The target is a glutaredoxin domain-containing protein from Chloroflexota.

Target sequence: MSKHVVVYGRTSFCPDLARSQRFLEANQVAYTQINIDQDDAAGALVEGWVGYRSVPTIVVAEAGSNLPFEEPAPLPAGREARSFDRGTVITEPSDEALSGFLKRNGLLS

Starting nanobody (VHH) binder, numbered sequentially along the chain: QLQLVESGGGLVQAGGSMRLSCAASRNVANYEMGWHRQAPGKQRELVAKIFTLKIDYADSVKGRFTISRDNTKNTVYLQMNSLKVEDTAVYYCAAYDYESKETYWGQGTQVTVSS

Predicted complex (target, then binder):
Amino acid sequence: MSKHVVVYGRTSFCPDLARSQRFLEANQVAYTQINIDQDDAAGALVEGWVGYRSVPTIVVAEAGSNLPFEEPAPLPAGREARSFDRGTVITEPSDEALSGFLKRNGLLS
Amino acid sequence: QLQLVESGGGLVQAGGSMRLSCAASRNVANYEMGWHRQAPGKQRELVAKIFTLKIDYADSVKGRFTISRDNTKNTVYLQMNSLKVEDTAVYYCAAYDYESKETYWGQGTQVTVSS
Repeated sequence: MSKHVVVYGRTSFCPDLARSQRFLEANQVAYTQINIDQDDAAGALVEGWVGYRSVPTIVVAEAGSNLPFEEPAPLPAGREARSFDRGTVITEPSDEALSGFLKRNGLLS
Repeated sequence: QLQLVESGGGLVQAGGSMRLSCAASRNVANYEMGWHRQAPGKQRELVAKIFTLKIDYADSVKGRFTISRDNTKNTVYLQMNSLKVEDTAVYYCAAYDYESKETYWGQGTQVTVSS
């Protein structure tokens, strides 16, 4: 069971993306970045998961894929996507939310 | 490869309802699933599509048709209400894979709406 972290980001500066990249790197969590400003299919995936093209959107995938290894949980009515742990997808997380998401997925101890 | 099998088509009177099902050979949560239709002598057209939070309908079916999915059963549904003779067509299930950019098609199921 090999899981990896995929960061759907973009090439231009984004403070939320930079914060999450710094957190992942400081905690030695390897990740693959896919830039949705260079890959419209990736942008469509993020839009499908989140409802808009949110960056960063961070996904836990199995090796050989960059898609969520399980369907992300739906957002509760009225809940914003920001920092909400959807099991395999989280978007625009705080470091605290990202830490919990990774721990729950066994990618941070 | 992903295989799609449609069912639920048949004959129905105008104003009636019918539910189509599309059983997939594996989990399709990461696919854009859709229904298309092709009437005799016409081009195949999109009816409805669904990917996670995004649902789209053709204008001609809005308010009458509902697409839904049950990922625990790898099945996509099309509930068709207030059917009209012009809804008569072969209905195809489709799955679009965003990674490979391939589209997989079912064999189609005939829907005939009589006046």

All structures and outcomes described here are computed predictions, and none has been measured in an experiment.

## Design 1: A29Y

Does A29Y strengthen the binder's hold on the target?

Prediction: Yes, it binds more strongly than the starting design. In the binder's CDR1, alanine touches only target E71. Tyrosine lies against E70 and E71 and hydrogen-bonds to the backbone of P68, F69 and E70. Its long reach and polar tip probably suit this target loop. This design becomes the reference, the best so far against which new swaps are compared.

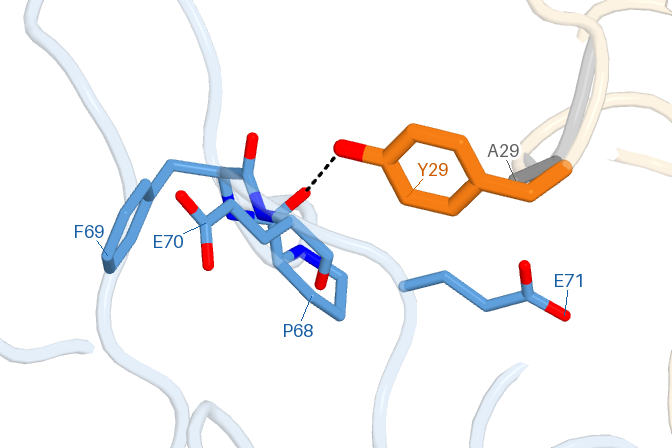
A29Y, with the old side chain in gray, the new one in orange, and target P68, F69, E70 and E71 in blue. The close-ups each come from a single predicted structure, whose polar contacts are dashed; the description keeps to bonds found in a majority of the models.

## Design 2: F51M

Is F51M likely to harm binding?

Prediction: Yes, severely. Binder F51, in CDR2, rests on L45, G48 and W49 of a target helix. With methionine, the binder cannot be placed with confidence. Target G48 has no side chain, so a flat ring may cover this surface better than a flexible chain can.

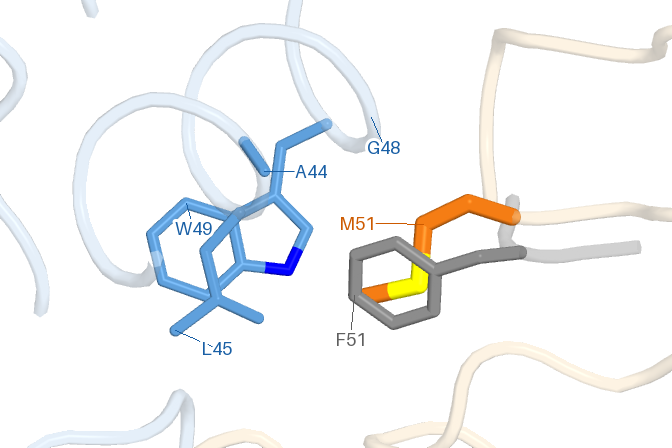
F51M beside target A44, L45, G48 and W49.

## Design 3: Y29V

Can I order Y29V without worrying about losing binding?

Prediction: No, binding likely drops sharply. Valine keeps only the contact with target E71, giving up tyrosine's hydrogen bonds to the loop backbone. Binder T52 and L53 now lean on target W49, but T52 loses its bond to that residue's backbone. A short, nonpolar side chain seems a poor substitute for tyrosine.

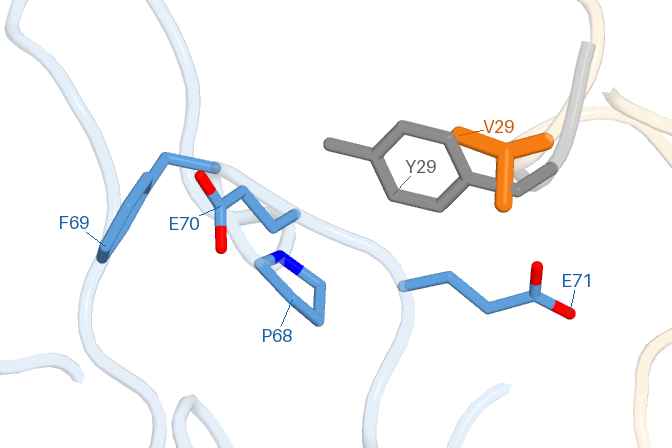
Y29V with target P68, F69, E70 and E71.

## Design 4: Y98I

Does Y98I compromise recognition of the target?

Prediction: Yes, recognition suffers greatly. In the binder's CDR3, Y98 spans target helix residues A41, A44 and L45, whereas isoleucine reaches only L45. The small alanines probably leave room that a broad ring fills. Binder Y29 also loses its hydrogen bonds to the target loop while picking up contacts with W49 and P72, so the damage may extend beyond the swapped position.

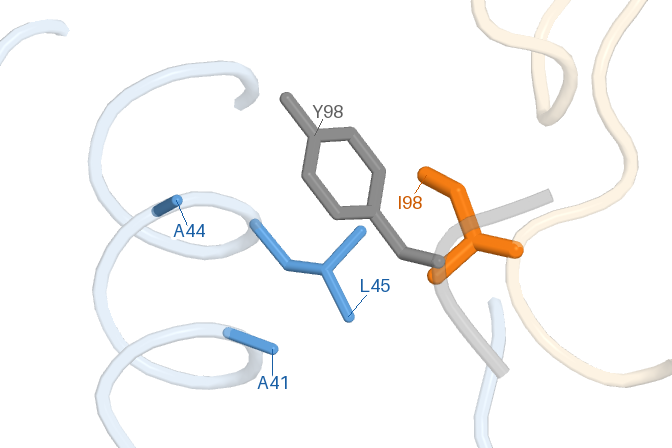
Y98I next to target A41, A44 and L45.

## Design 5: F51Y

Put plainly, does F51Y help or harm binding?

Prediction: It harms binding. Tyrosine keeps the ring's contacts with target L45, G48 and W49 and adds a hydrogen bond to W49. However, binder T52 loses its bonds to the backbone of target G48 and W49, and binder Y98 loses touch with target A41. Making room for the hydroxyl may cost more than its new bond returns.

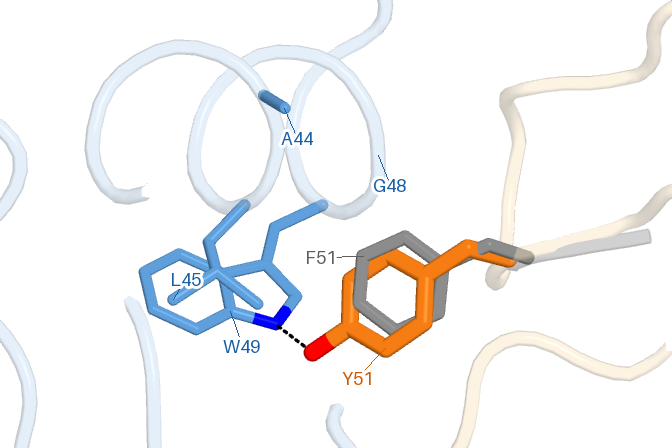
F51Y alongside target A44, L45, G48 and W49.

## Design 6: E99L

Which tag fits E99L: better, worse or tie?

Prediction: Worse, by a wide margin. Binder E99, in CDR3, hydrogen-bonds to target S65 and the backbone of N66 while resting against L67. Leucine's side chain cannot form hydrogen bonds, and the design has no reliable bound arrangement. This suggests that the polar end of glutamate helps anchor CDR3 to the target loop.

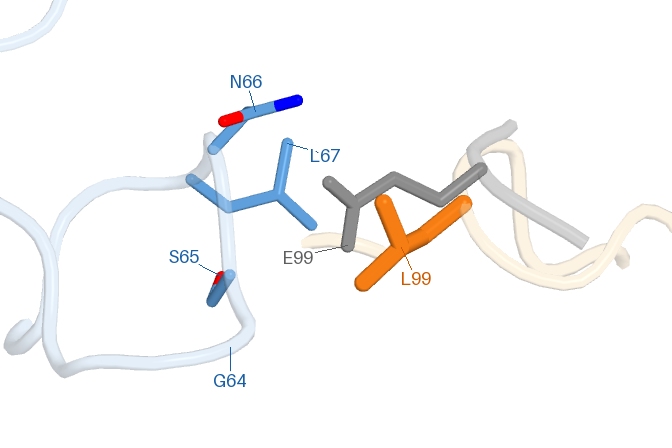
E99L with target G64, S65, N66 and L67.

## Design 7: F51S

Does F51S tighten the binder's grip on the target?

Prediction: No, binding gets much weaker. Small, polar serine replaces the ring that covers target L45, G48 and W49, and the binder's placement becomes uncertain. The loss of nonpolar surface against the helix is a likely cause.

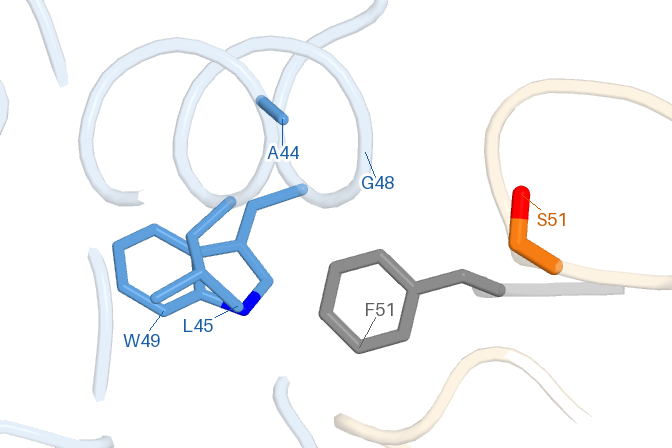
F51S near target A44, L45, G48 and W49.

## Design 8: N30D

Is N30D likely to be harmful to binding?

Prediction: Yes, very harmful. In the binder's CDR1, N30 sits against target L67 and hydrogen-bonds to the backbone of P68. Aspartate is nearly the same shape, yet no convincing complex emerges. It carries a negative charge and lacks the amide's hydrogen-bond donor, so it may be a poor partner for a backbone carbonyl.

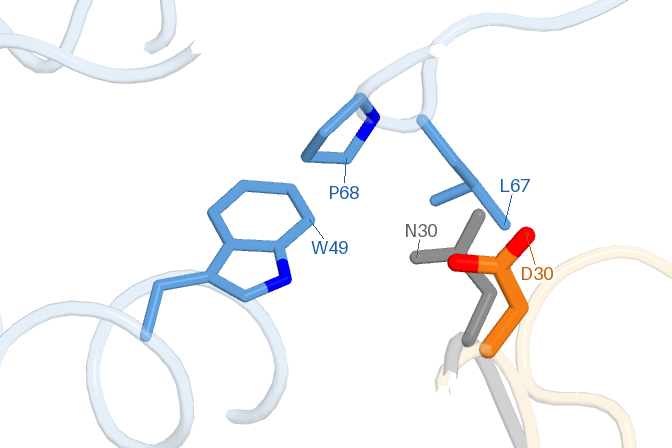
N30D beside target W49, L67 and P68.

## Design 9: K54T

Can I order K54T and expect to keep binding?

Prediction: Yes, binding should improve greatly. Binder K54, in CDR2, forms a salt bridge with target E47 in the starting design but only grazes it in the reference. Threonine just brushes target E47 and G48, while neighbouring binder L53 gains a contact with target G51. A compact side chain may let CDR2 settle closer, though these small changes do not fully explain so large a gain. The reference now carries A29Y+K54T.

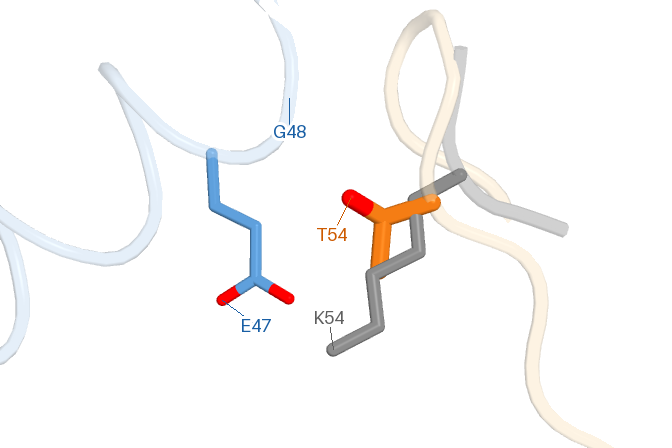
K54T with target E47 and G48.

## Design 10: N30L

Does N30L compromise recognition of the target?

Prediction: Yes, badly. Leucine could in principle pack against target L67, but its side chain cannot replace asparagine's hydrogen bond to the P68 backbone. The binder finds no dependable position. As with aspartate, similar size appears insufficient without the amide.

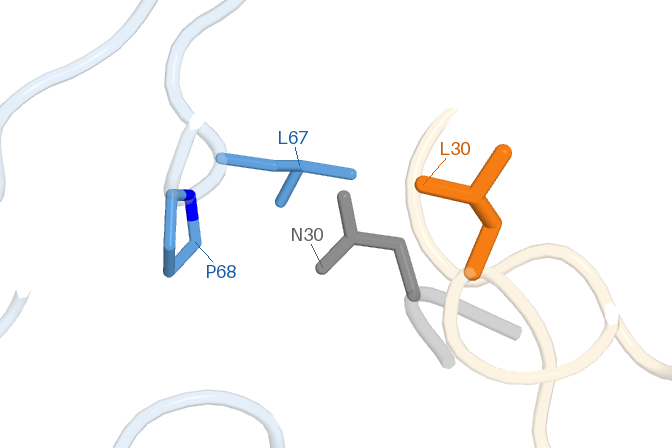
N30L next to target L67 and P68.

## Design 11: F51W

In plain terms, does F51W help or harm binding?

Prediction: It does substantial harm. Tryptophan still covers target L45, G48 and W49 and adds hydrogen bonds to the backbone of A44 and L45. Binder L53, however, loses its contact with target G51. The larger ring may displace CDR2, although the contacts alone do not account for the size of the drop.

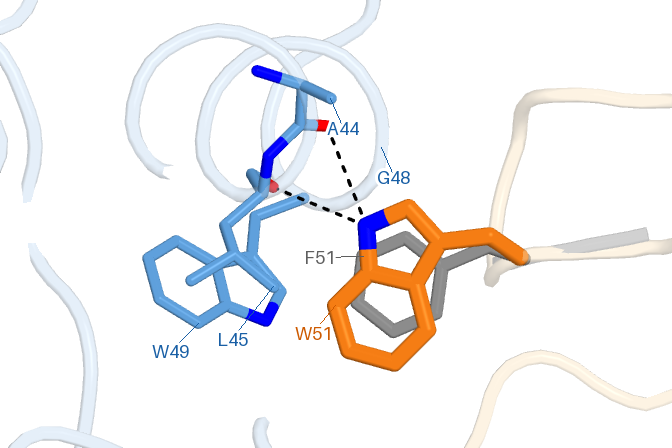
F51W with target A44, L45, G48 and W49.

## Design 12: T54I

Is T54I better, worse or a tie?

Prediction: Much worse. Isoleucine presses on target E47, which threonine only skims. Meanwhile, binder F51 loses contact with target W49, and binder L53 with target G51. Both side chains branch near the backbone, so isoleucine's extra bulk or missing hydroxyl may be what unsettles CDR2 beside this acidic residue.

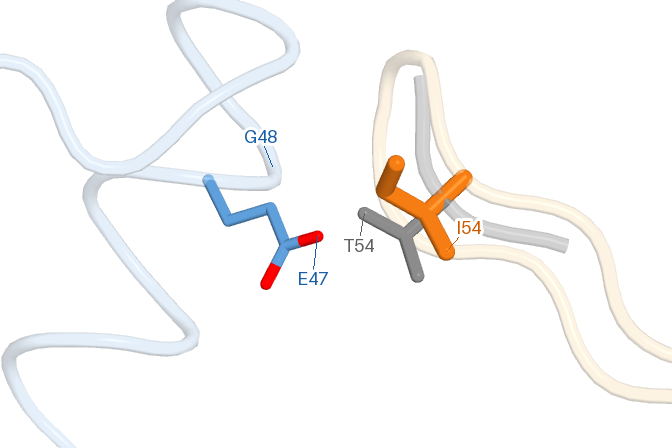
T54I beside target E47 and G48.

## Design 13: Y29V

Does Y29V strengthen binding now that the binder carries T54?

Prediction: No, binding again gets far weaker. Valine touches only target E71, the hydrogen bonds to the backbone of P68, F69 and E70 disappear, and binder L53 parts from target G51. The improvement in CDR2 does not appear to make the CDR1 tyrosine dispensable.

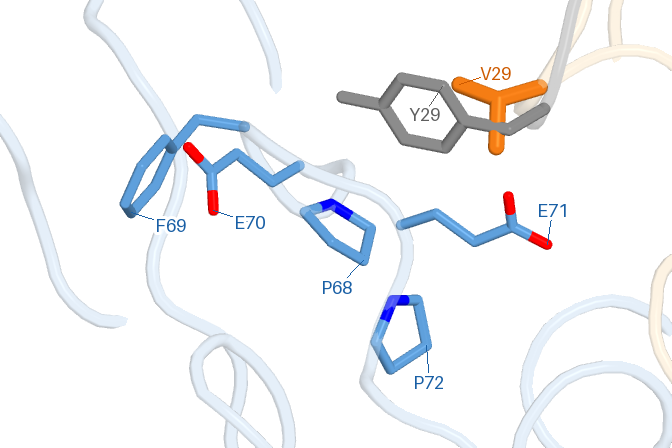
Y29V alongside target P68, F69, E70, E71 and P72.

## Design 14: L53S

Is L53S likely to hurt binding?

Prediction: Yes, a great deal. Binder L53, in CDR2, packs against target V50 and G51, and its backbone hydrogen-bonds to that of G48. Serine keeps no lasting contact, and binder F51 also loses target W49. Serine has the same backbone groups, so leucine's nonpolar side chain probably helps hold them in position for that bond.

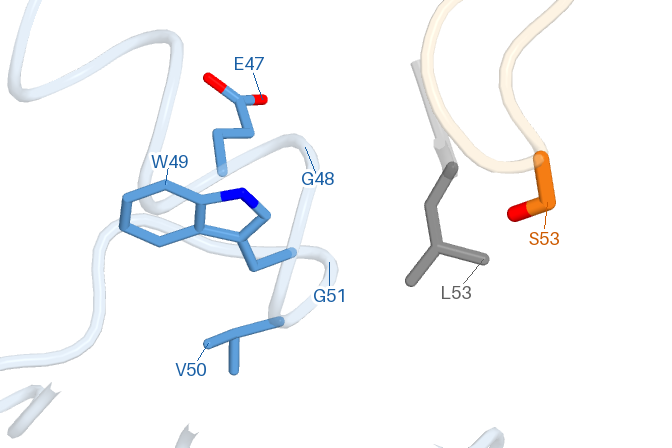
L53S with target residues E47 through G51.

## Design 15: L53T

Can I order L53T without risking binding?

Prediction: No, binding likely falls steeply. Threonine offers one more methyl group than serine, but it too fails to maintain leucine's contacts with target G48, V50 and G51. No other contacts are lost this time, which supports the idea that this binder position itself needs a larger hydrophobic side chain.

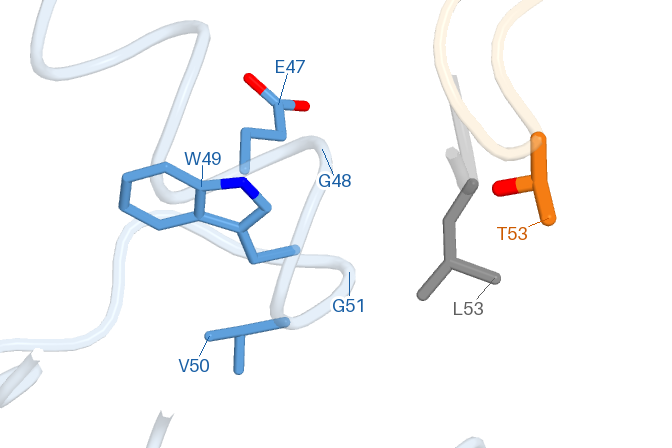
L53T near target residues E47 through G51.

## Design 16: T52F

Does T52F compromise recognition of the target?

Prediction: No, recognition improves. In the current reference, binder T52 in CDR2 touches only target G48. Phenylalanine keeps that contact and reaches W49 and P72, while binder Y29 also gains contact with target P72. The ring seems to bridge nonpolar surfaces on the target's helix and loop. The reference becomes A29Y+T52F+K54T.

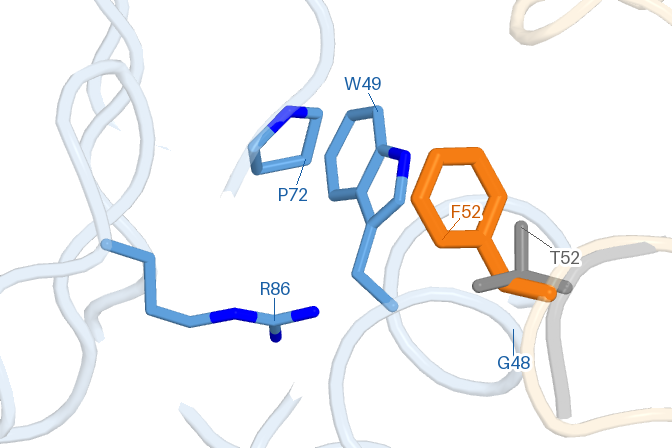
T52F with target G48, W49, P72 and R86.

## Design 17: Y29I

Simply put, does Y29I help or harm binding?

Prediction: It harms binding. Binder Y29 now lies along target E70, E71 and P72 as well as bonding to the loop backbone. Isoleucine retains only the E71 contact. Like valine, it lacks the ring and hydroxyl that probably let tyrosine engage the whole stretch.

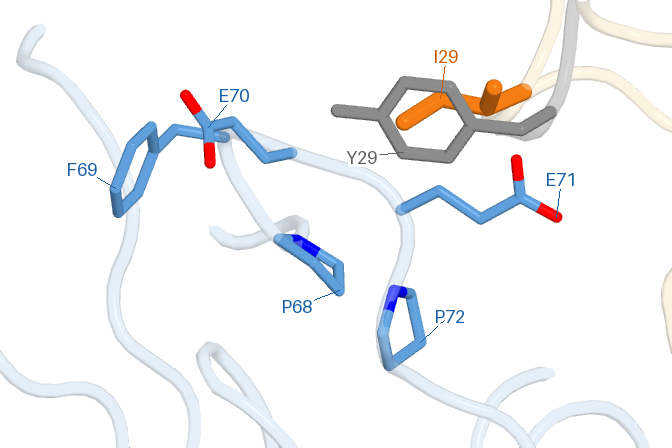
Y29I beside target P68, F69, E70, E71 and P72.

## Design 18: L53F

How should L53F be tagged: better, worse or tie?

Prediction: Roughly a tie. Phenylalanine preserves leucine's backbone hydrogen bond to target G48 and its packing against V50 and G51, and adds packing with G48, W49 and L75. The wider footprint brings no clear benefit, perhaps because leucine already supplies enough hydrophobic bulk. The reference keeps L53.

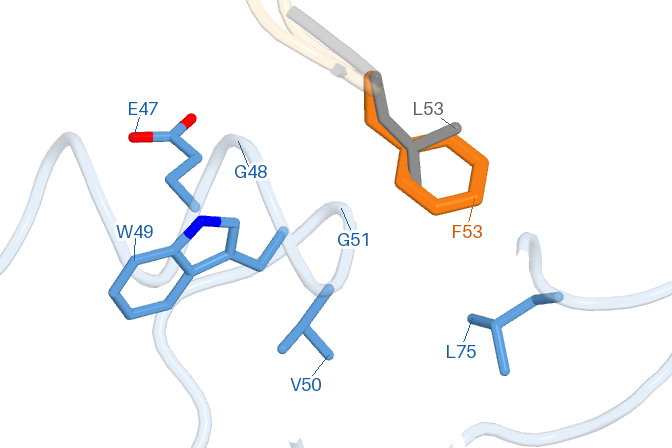
L53F with target residues E47 through G51 and L75.

## Design 19: N30S

Does N30S strengthen the binder's hold on the target?

Prediction: No, binding gets weaker. Serine hardly reaches target L67 and loses asparagine's bond to the P68 backbone, while binder Y29 loses contact with target P72. Serine can donate a hydrogen bond, but it is probably too short to make this one.

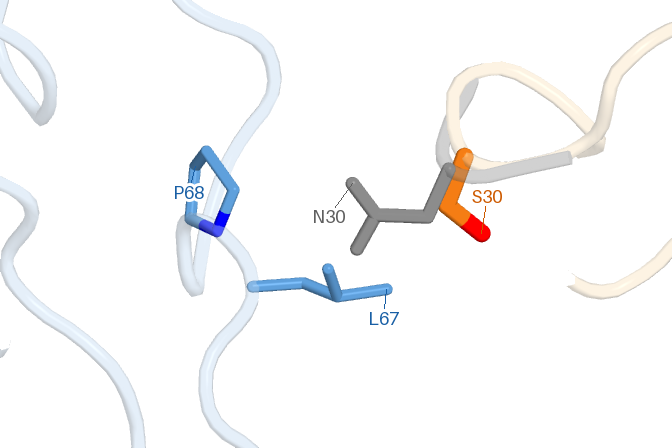
N30S next to target L67 and P68.

## What this target wants from a binder

The best overall is design 16, carrying A29Y+T52F+K54T. It is predicted to bind far better than the starting nanobody, and its interface is modelled with confidence.

Final sequence: QLQLVESGGGLVQAGGSMRLSCAASRNVYNYEMGWHRQAPGKQRELVAKIFFLTIDYADSVKGRFTISRDNTKNTVYLQMNSLKVEDTAVYYCAAYDYESKETYWGQGTQVTVSS

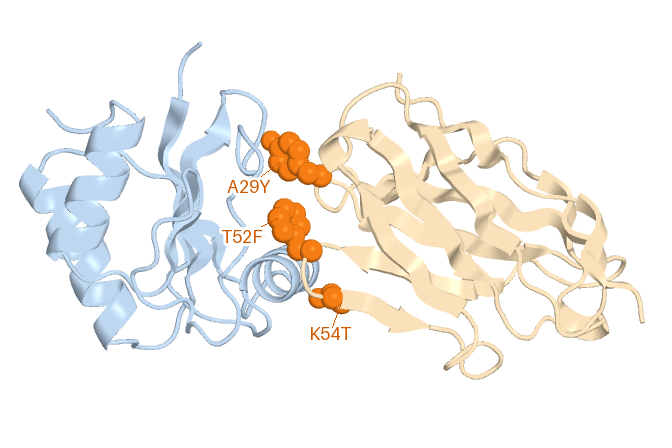
The whole final complex, with the target in pale blue, the binder in pale orange, and the side chains changed by A29Y+T52F+K54T as orange spheres.

Around the target's helical surface, from A41 to the adjoining G51, the predictions favor well-fitted rings and hydrophobic side chains. Binder Y98 covers target A41, A44 and L45, binder F51 covers target L45, G48 and W49, and binder F52 links this surface to target P72. Binder position 53 does well with leucine or phenylalanine, while 54 prefers compact, polar threonine to lysine or isoleucine.

Along the target loop from S65 to P72, the predictions favor side chains that both pack and form hydrogen bonds, largely to the backbone. On the binder, that means tyrosine at 29, asparagine at 30 and glutamate at 99. Binder framework residue N71 also bonds to target E71, though no swap tests its importance.

The predictions argue against aliphatic replacements at binder positions 29, 30, 98 and 99, aspartate or serine at 30, and small polar residues at 53. At 51, every alternative tried falls short of phenylalanine, even the aromatic ones that add hydrogen bonds. An added contact is therefore best judged together with what happens to the contacts around it.